The target was a PH domain-containing protein from Desulfocapsaceae.

Target sequence: MKIFIGITQNQEEIQRLLTYQGGTKDSLTELGPFLSQEDALLWLNHLKEKIRNLEELSSMENTSKDGGWYGFTFEQI

Starting minibinder: MSIDELIEELKKELSEEYKKYLEKFKEIDEKNIKPGDIVNLETEGNPFRIRFRIAEGKSKEEQLIDKLKFFKRIFKN

Computed backbone of the complex, before any changes:
């Protein structure tokens, strides 16, 4: 089992990432918005230190500006 | 391990901010939720949400135990 994690300003991207990686819909957890990108990165880096078999996904669709930051995790079996 | 046992363990390990979301887990356990339902864990006055889906093929108890174990991994102090 592999766990994917990431942050994004575009929650719609999460579904595309889930589909592309072959993740299970029922494993998806979303959280946010964080107060800032820095808070989202702190959360992300904290998990990377604690969880084995974690793979970080980079957002390809972050566009700006003043949008909120959201975190996500999902599993691939 | 039971839902109640996991919640008591998490109360000892999570920051105060995330403990409020544990109370929402108790409410879910008490509700008549079904596979496919979307759960949004929210607290008053905080726009931060934790969102997940109730999976098919597992009992409500198994789902909540799996989600609480995940919470332990991602929100542990």
């Amino acid at each position: 089992m592999k766990i994917f994690i990431g942050i994004t300003q575009n929650q719609e991207e999460i579904q595309r990432l889930l589909t592309y990686q072959g993740g299970t819909k029922d494993s998806l957890t979303e959280l946010g918005p964080f107060l800032s990108q820095e808070d989202a990165l702190l959360w992300l880096n904290h998990l990377k230190e604690k969880i084995r078999n974690l793979e970080e996904l980079s957002s390809m669709e972050n566009t700006s500006k003043d949008g909120g930051w959201y975190g996500f995790t999902f599993e691939q079996i | 391990m039971s839902i109640d046992e996991l919640i008591e363990e998490l109360k000892k390990e999570l920051s105060e901010e995330y403990k409020k979301y544990l109370e929402k887990f108790k409410e879910i356990d008490e509700k008549n939720i079904k596979p496919g339902d979307i759960v949004n864990l929210e607290t008053e006055g905080n726009p931060f949400r934790i969102r997940f889906r109730i999976a098919e093929g597992k009992s409500k108890e198994e789902q909540l135990i799996d989600k609480l174990k995940f919470f332990k991994r991602i929100f542990k102090n």

Every structure and binding outcome here came from computation, not measurement.

## Variant 1

We began with F48L+R51N+A55K. The binder's loop residue Phe48 rested against target Leu31 through Phe34, its strand residue Arg51 paired backbones with target Glu30, and its loop residue Ala55 touched target Asp26.

What these edits did, basically, was reduce predicted binding, so the starting design remained our baseline. The binder sat differently: Leu48 met target His46, Asn51 paired with target Gly32, and Lys55 formed a salt bridge with target Glu30. The shifted strand pairing probably fitted less well.

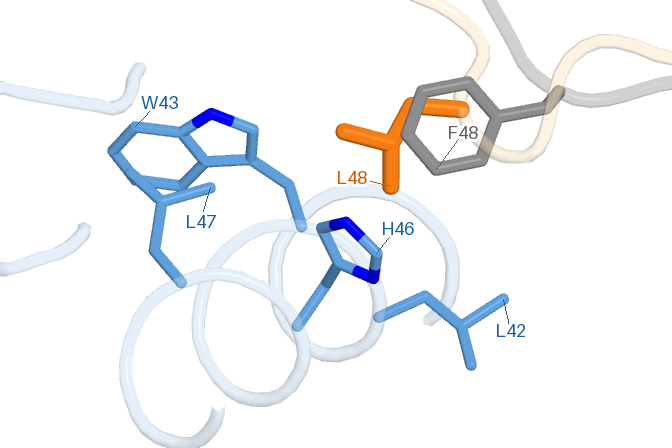
F48L near target Trp43 and His46, with the old binder laid onto the new pose (old side chain gray, new orange, target residues blue). The close-ups each come from a single predicted structure, whose polar contacts are dashed; the description keeps to bonds found in a majority of the models.

## Variant 2

Next came R51L+K67F+R73K+I74L, changing the strand partner of target Glu30 and part of the binder's third helix. There, Lys67 hydrogen-bonded to the target's Asp26 backbone, Arg73 grazed target Lys50 and Ile51, and Ile74 touched target Leu47.

This was likely a large setback for predicted binding. No reliable placement emerged, leaving no contacts to explain it.

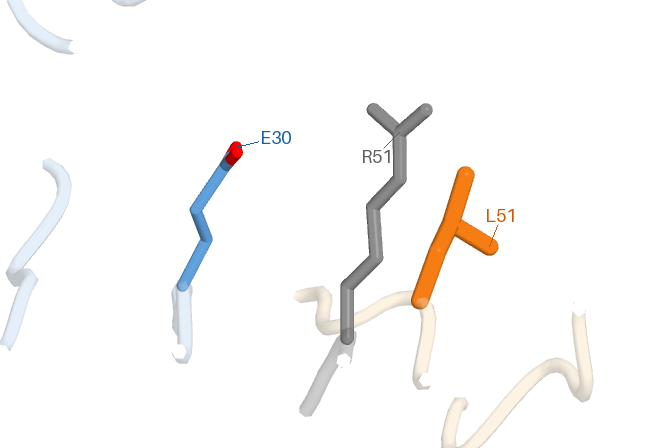
R51L beside target Glu30, with the variant laid onto the earlier pose.

## Variant 3

In E30I+A55G+K67N+K72Y, binder Ala55 and Lys67 had both contacted target Asp26, while the binder's helical Glu30 and Lys72 had no lasting partner.

The predicted change in binding was a large decrease. The binder found no dependable pose, and no single edit could be blamed.

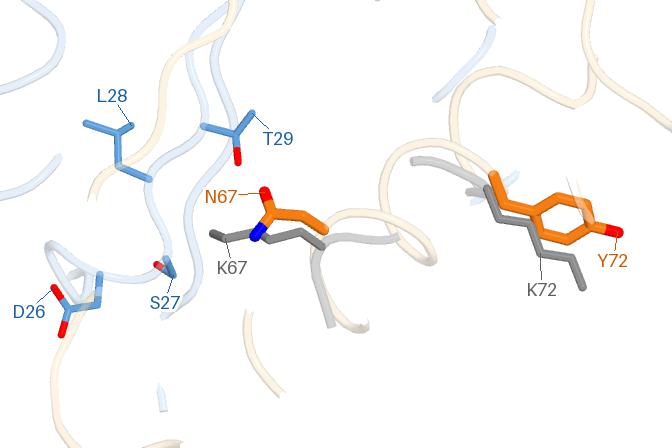
K67N and K72Y, overlaid on the earlier pose, with target Asp26 through Thr29.

## Variant 4

Then came R53Y+F70R+I74L. On the binder's strand, Arg53 only brushed target Asp26 and Leu28. On its helix, Phe70 lay against target Thr29 and Thr73, and Ile74 against target Leu47.

Predicted binding improved greatly, and this became the baseline. Binder Tyr53 hydrogen-bonded to target Gln15 and Glu30 and leaned on Lys25 and Leu28. Binder Arg70 touched target Ser27 and formed a salt bridge with Glu75, while binder Leu74 took over the target threonines. Elsewhere, binder Arg51 and Lys58 gained salt bridges to target Glu30 and Asp26, respectively, and binder Arg73 reached target Ile3. Better matching of the target's acidic groups plausibly helped, though the edits shared the credit.

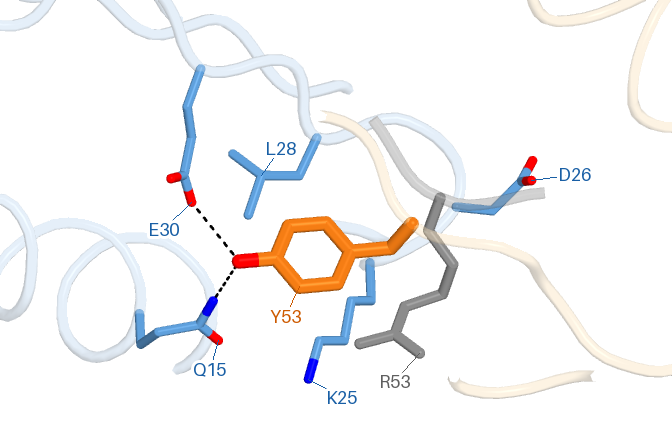
R53Y among target Gln15, Lys25, Asp26, Leu28 and Glu30.

## Variant 5

On that baseline came I50V+A55P+K76M+N77S. The binder's strand residue Ile50 skimmed target Thr29 through Leu31, and its Ala55 touched target Asp26. At its tail, Lys76 made a backbone hydrogen bond to target Lys50, which Asn77 grazed.

What this set did was weaken predicted binding. Binder Val50 and Pro55 kept similar contacts, Ser77 stayed peripheral, and Met76 lay against target Lys50 and Ile51, its backbone now bonding to target His46. These contacts did not clearly explain the loss.

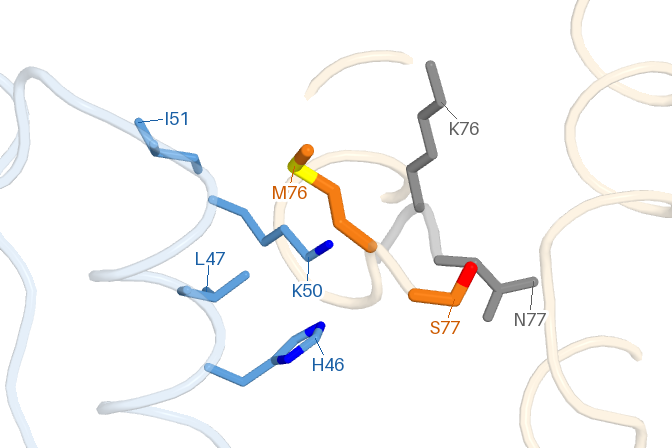
K76M and N77S with target His46, Leu47, Lys50 and Ile51.

## Variant 6

R51K+K67R+R70F+N77H replaced the binder arginines bridging to target Glu30 and Glu75, the lysine bonded to target Asp26, and the tail residue near target Lys50.

The prediction suggested a major setback, with no trustworthy pose. Phenylalanine at binder position 70 could not form a salt bridge, which may have contributed.

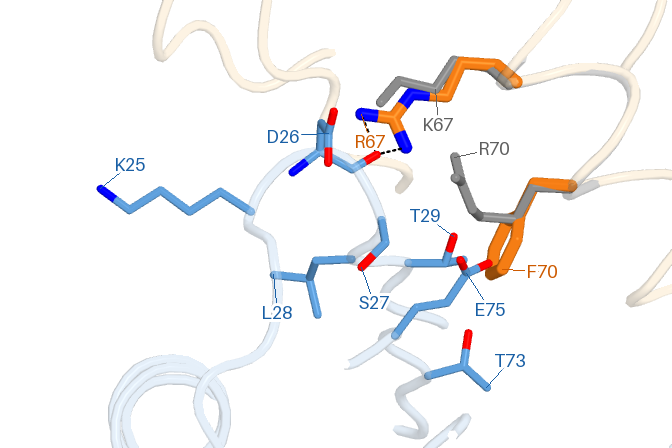
R70F and K67R with target residues including Asp26, Ser27 and Glu75.

## Variant 7

Before F48M+K67R+R73L+F75Y, binder Phe48 covered target Leu31 through Phe34, and binder Lys67 bonded to target Asp26. Further along the helix, Arg73 touched target Ile3 and Ile51 and bridged to Glu75, while binder Phe75 met target Leu31.

The computed change in binding was a steep drop. Binder Met48 missed target Pro33, and Leu73 kept only target Ile51. Binder Arg67 added hydrogen bonds to target Leu28 and Thr29, and Tyr75 still met target Leu31. Losing the ring at 48 and the charge at 73 perhaps outweighed those additions.

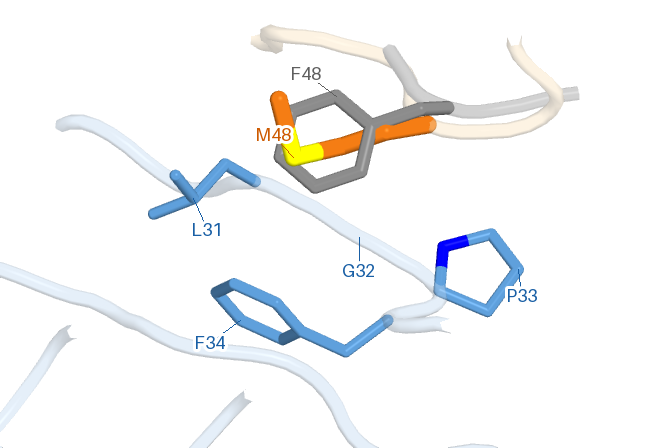
F48M against target Leu31 through Phe34.

## Variant 8

R51N+Y53G+L74Q+F75Y changed the binder's strand residues holding target Glu30, along with helix residues resting on target Thr29, Thr73 and Leu31.

Predicted binding deteriorated sharply against the baseline, and the placement was uncertain. Glycine removed the tyrosine side chain and generally suits strands poorly, while the helix face became more polar. Either could have hurt.

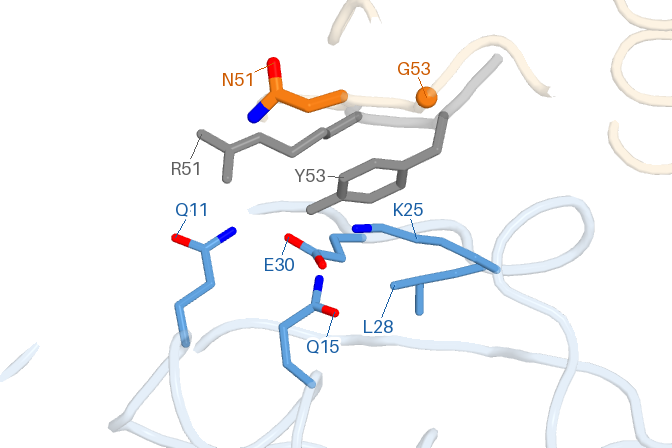
R51N and Y53G, overlaid on the earlier pose, near target Gln15, Lys25, Leu28 and Glu30.

## Variant 9

F48W+I50V+R51L+N77D enlarged the binder's ring over target Leu31 through Phe34 and replaced its arginine at target Glu30. Binder Ile50 and Asn77 had made only glancing contacts.

What these edits did was cut predicted binding severely. No convincing pose remained, so the cause was unclear, although leucine could not have preserved the salt bridge to target Glu30.

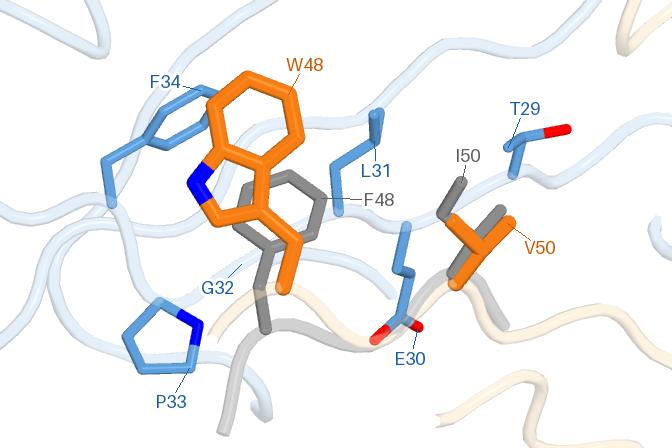
F48W and I50V along target Thr29 through Phe34.

## Variant 10

With P47H+I50A+K58R, we turned to binder Pro47, in a loop brushing target Gly32 and Pro33, the lightly engaged binder Ile50, and binder Lys58, which bridged to target Asp26.

This was likely a heavy setback for modelled binding, again without a credible pose. Perhaps the proline and isoleucine supported the binder's own shape, but no contacts were available to check that.

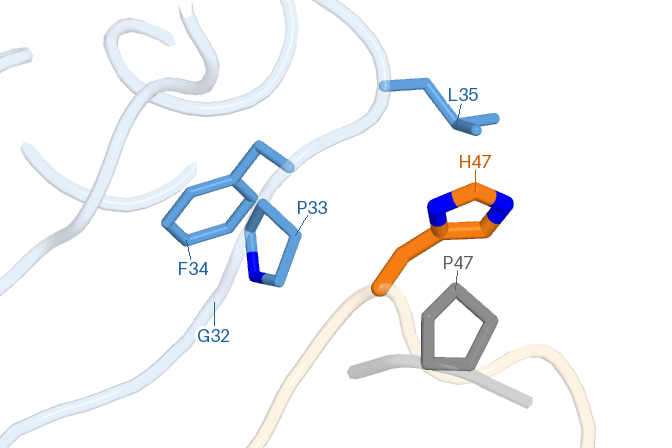
P47H, overlaid on the earlier pose, near target Gly32 through Leu35.

## Variant 11

F48T+R49A+R70H altered the binder's ring over target Leu31 through Phe34, the strand residue pairing backbones with target Gly32, and the helix arginine at target Ser27 and Glu75.

The expected change in binding was a large decrease. Binder Ala49 kept the backbone pairing, but Thr48 lost target Phe34 while hydrogen-bonding to the Pro33 backbone. Binder His70 lost the salt bridge, and binder Arg73 left target Ile51. Reduced packing and charge pairing probably mattered, despite binder Pro47 reaching target Leu35.

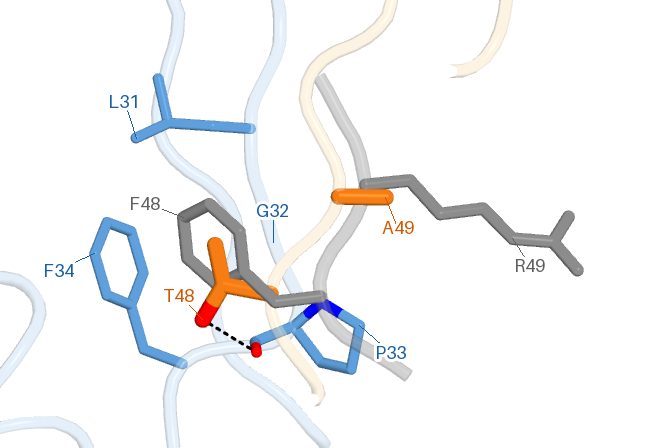
F48T and R49A beside target Leu31 through Phe34.

## Variant 12

Next was R49F+Y53P+L74F+N77D. Binder Arg49 paired with target Gly32, and binder Tyr53 engaged target Gln15, Lys25, Leu28 and Glu30. Binder Leu74 covered the target threonines, and Asn77 grazed target Lys50.

Predicted binding fell below the baseline. Both new rings found partners: Phe49 along target Glu30 through Pro33 and Tyr70, and Phe74 at target Ile3, Ile51 and Thr73. However, binder Pro53 retained only target Leu28, and binder Arg73 lost target Ile3. Extra packing apparently could not replace what was lost.

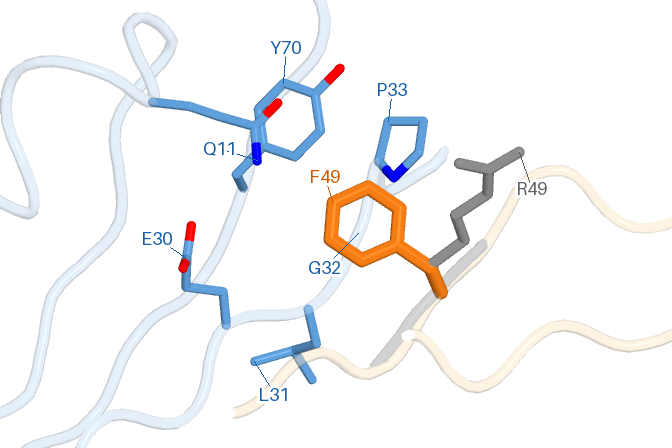
R49F with target Gln11, Glu30 through Pro33, and Tyr70.

## Variant 13

F48L+R49P+I50V+R73G rewrote the binder stretch facing target Thr29 through Phe34 and removed the helix side chain reaching target Ile3, Ile51 and Glu75.

What this did, basically, was greatly reduce predicted binding. Binder Pro49 still paired with target Gly32, and Val50 settled against target Leu31, but Leu48 missed target Pro33. Binder Gly73 hardly touched anything, and binder Asp66 approached the like-charged target Asp26. Lost packing and poorer electrostatics were plausible causes.

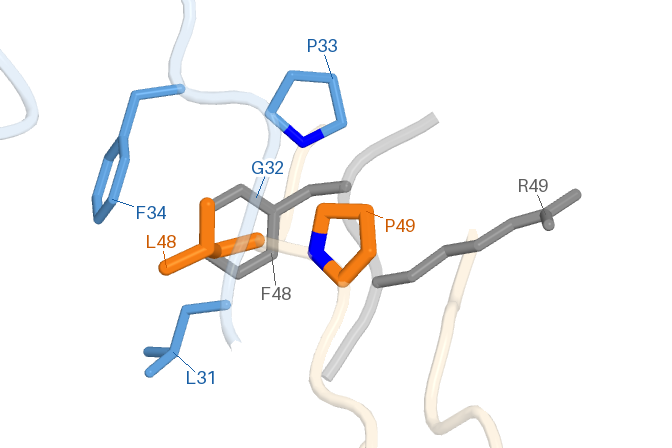
F48L and R49P at target Leu31 through Phe34, with the old binder laid onto the new pose.

## Variant 14

In M1Q+R49I+K67H+K76G, binder Met1 had no regular partner. Binder Arg49 and Lys76 used their backbones to bond with target Gly32 and Lys50, respectively, and binder Lys67 bonded to the target's Asp26 backbone.

This was likely an improvement in predicted binding, and it became the baseline. Binder Ile49 and Gly76 preserved the backbone bonds, His67 merely brushed target Asp26, and Arg73 gained a backbone hydrogen bond to target Lys50. That bond, or isoleucine's preference for strands, may have helped, though neither was isolated.

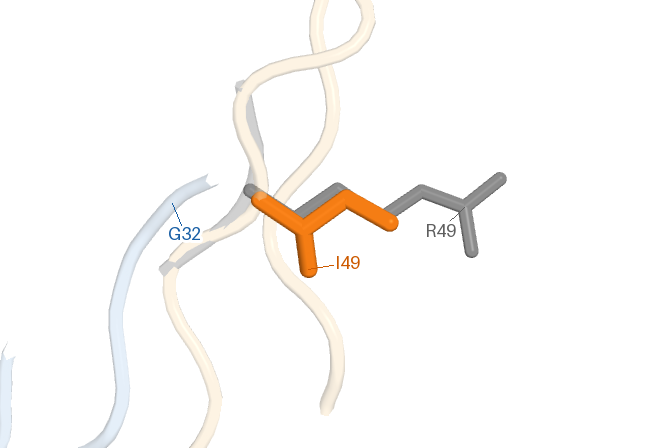
R49I opposite target Gly32.

## Variant 15

F48Q+Y53K+R70H+R73D replaced the binder's rings at target Leu31 through Phe34 and around target Gln15 and Glu30, plus both arginines bridging to target Glu75.

The predicted change in binding was a sharp decline. Binder Gln48 held only target Pro33, and binder Lys53 bridged to target Asp26 while Lys58 let go of it. Binder His70 and Asp73 hydrogen-bonded to target Thr29 and Lys50, respectively, but neither bridged to Glu75. New contacts from binder Asn46 to target Phe34 and Leu35 apparently could not offset the lost rings and charges.

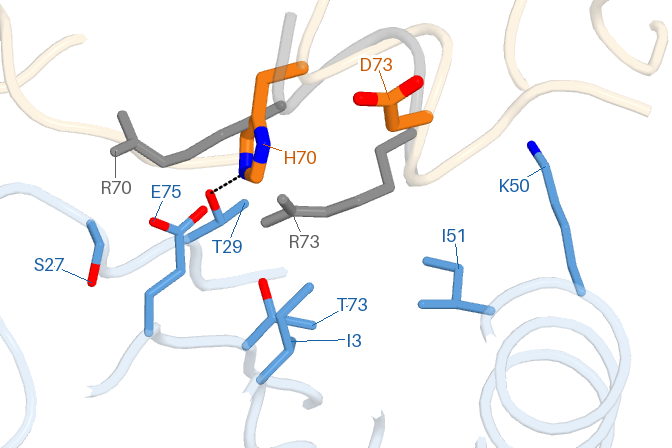
R73D and R70H with target residues including Ile3, Thr29, Lys50 and Glu75.

## Variant 16

D4K+I7V+E13D+K72Y changed residues in the binder's first helix that had no persistent target contact, along with its third-helix Lys72, which grazed target Lys50.

Predicted binding improved over the baseline, and the edits were kept. Binder Tyr72 still only skimmed target Lys50, while binder Tyr53 gained packing against target Glu30. The edited residues' contacts did not explain the gain, which may have been indirect.

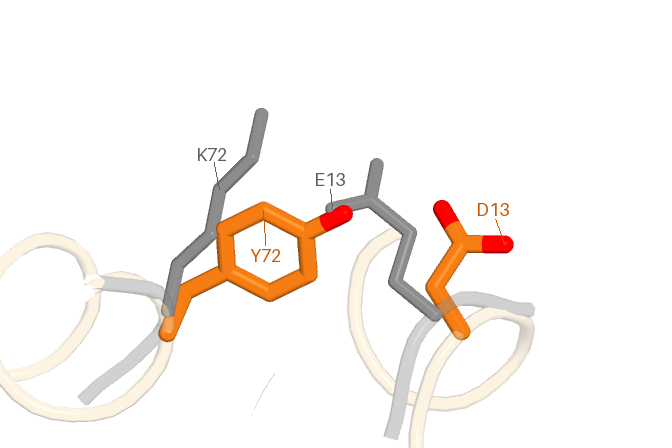
K72Y and E13D, with no target residue close enough to draw.

## What the predictions favored

Variant 16 was the best overall, with a confidently modelled interface and far better predicted binding than the start. It carried R53Y+F70R+I74L, M1Q+R49I+K67H+K76G and D4K+I7V+E13D+K72Y.

Final sequence: QSIKELVEELKKDLSEEYKKYLEKFKEIDEKNIKPGDIVNLETEGNPFIIRFYIAEGKSKEEQLIDHLKRFYRLFGN

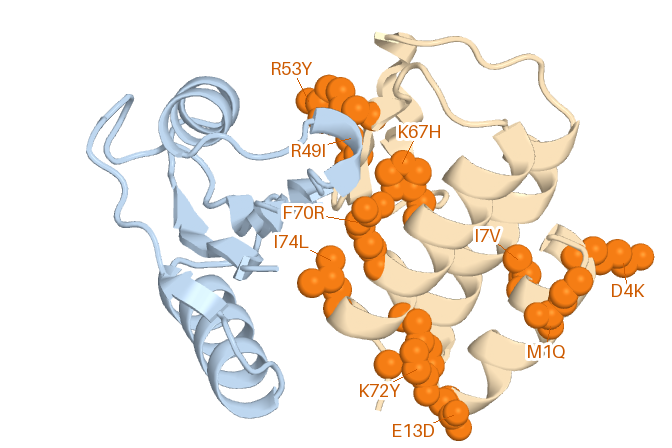
The final complex, with the target pale blue, the binder pale orange, and side chains differing from the start as orange spheres.

So what did this target want? Because edits always came in groups, the answer was an inference. The predictions favored a binder strand pairing its backbone with target Gly32 and Glu30 through positions 49 and 51, flanked by aromatic rings: Phe48 over target Leu31 through Phe34, and Tyr53 hydrogen-bonding to target Gln15 and Glu30.

They also favored long, positive side chains facing the target's acids: binder Arg51 at Glu30, binder Lys58 at Asp26, and binder Arg70 and Arg73 at Glu75. Hydrophobic binder Leu74 and Phe75 covered target Thr29, Thr73 and Leu31. Binder positions 49 and 76, which bonded through their backbones, accepted new side chains, and the hydrogen bond from binder Lys67 appeared dispensable.

The predictions disfavored combinations that replaced binder Phe48 or Tyr53, shortened Ile50, put glycine or proline in the strand, or removed those salt bridges, even when new contacts formed elsewhere.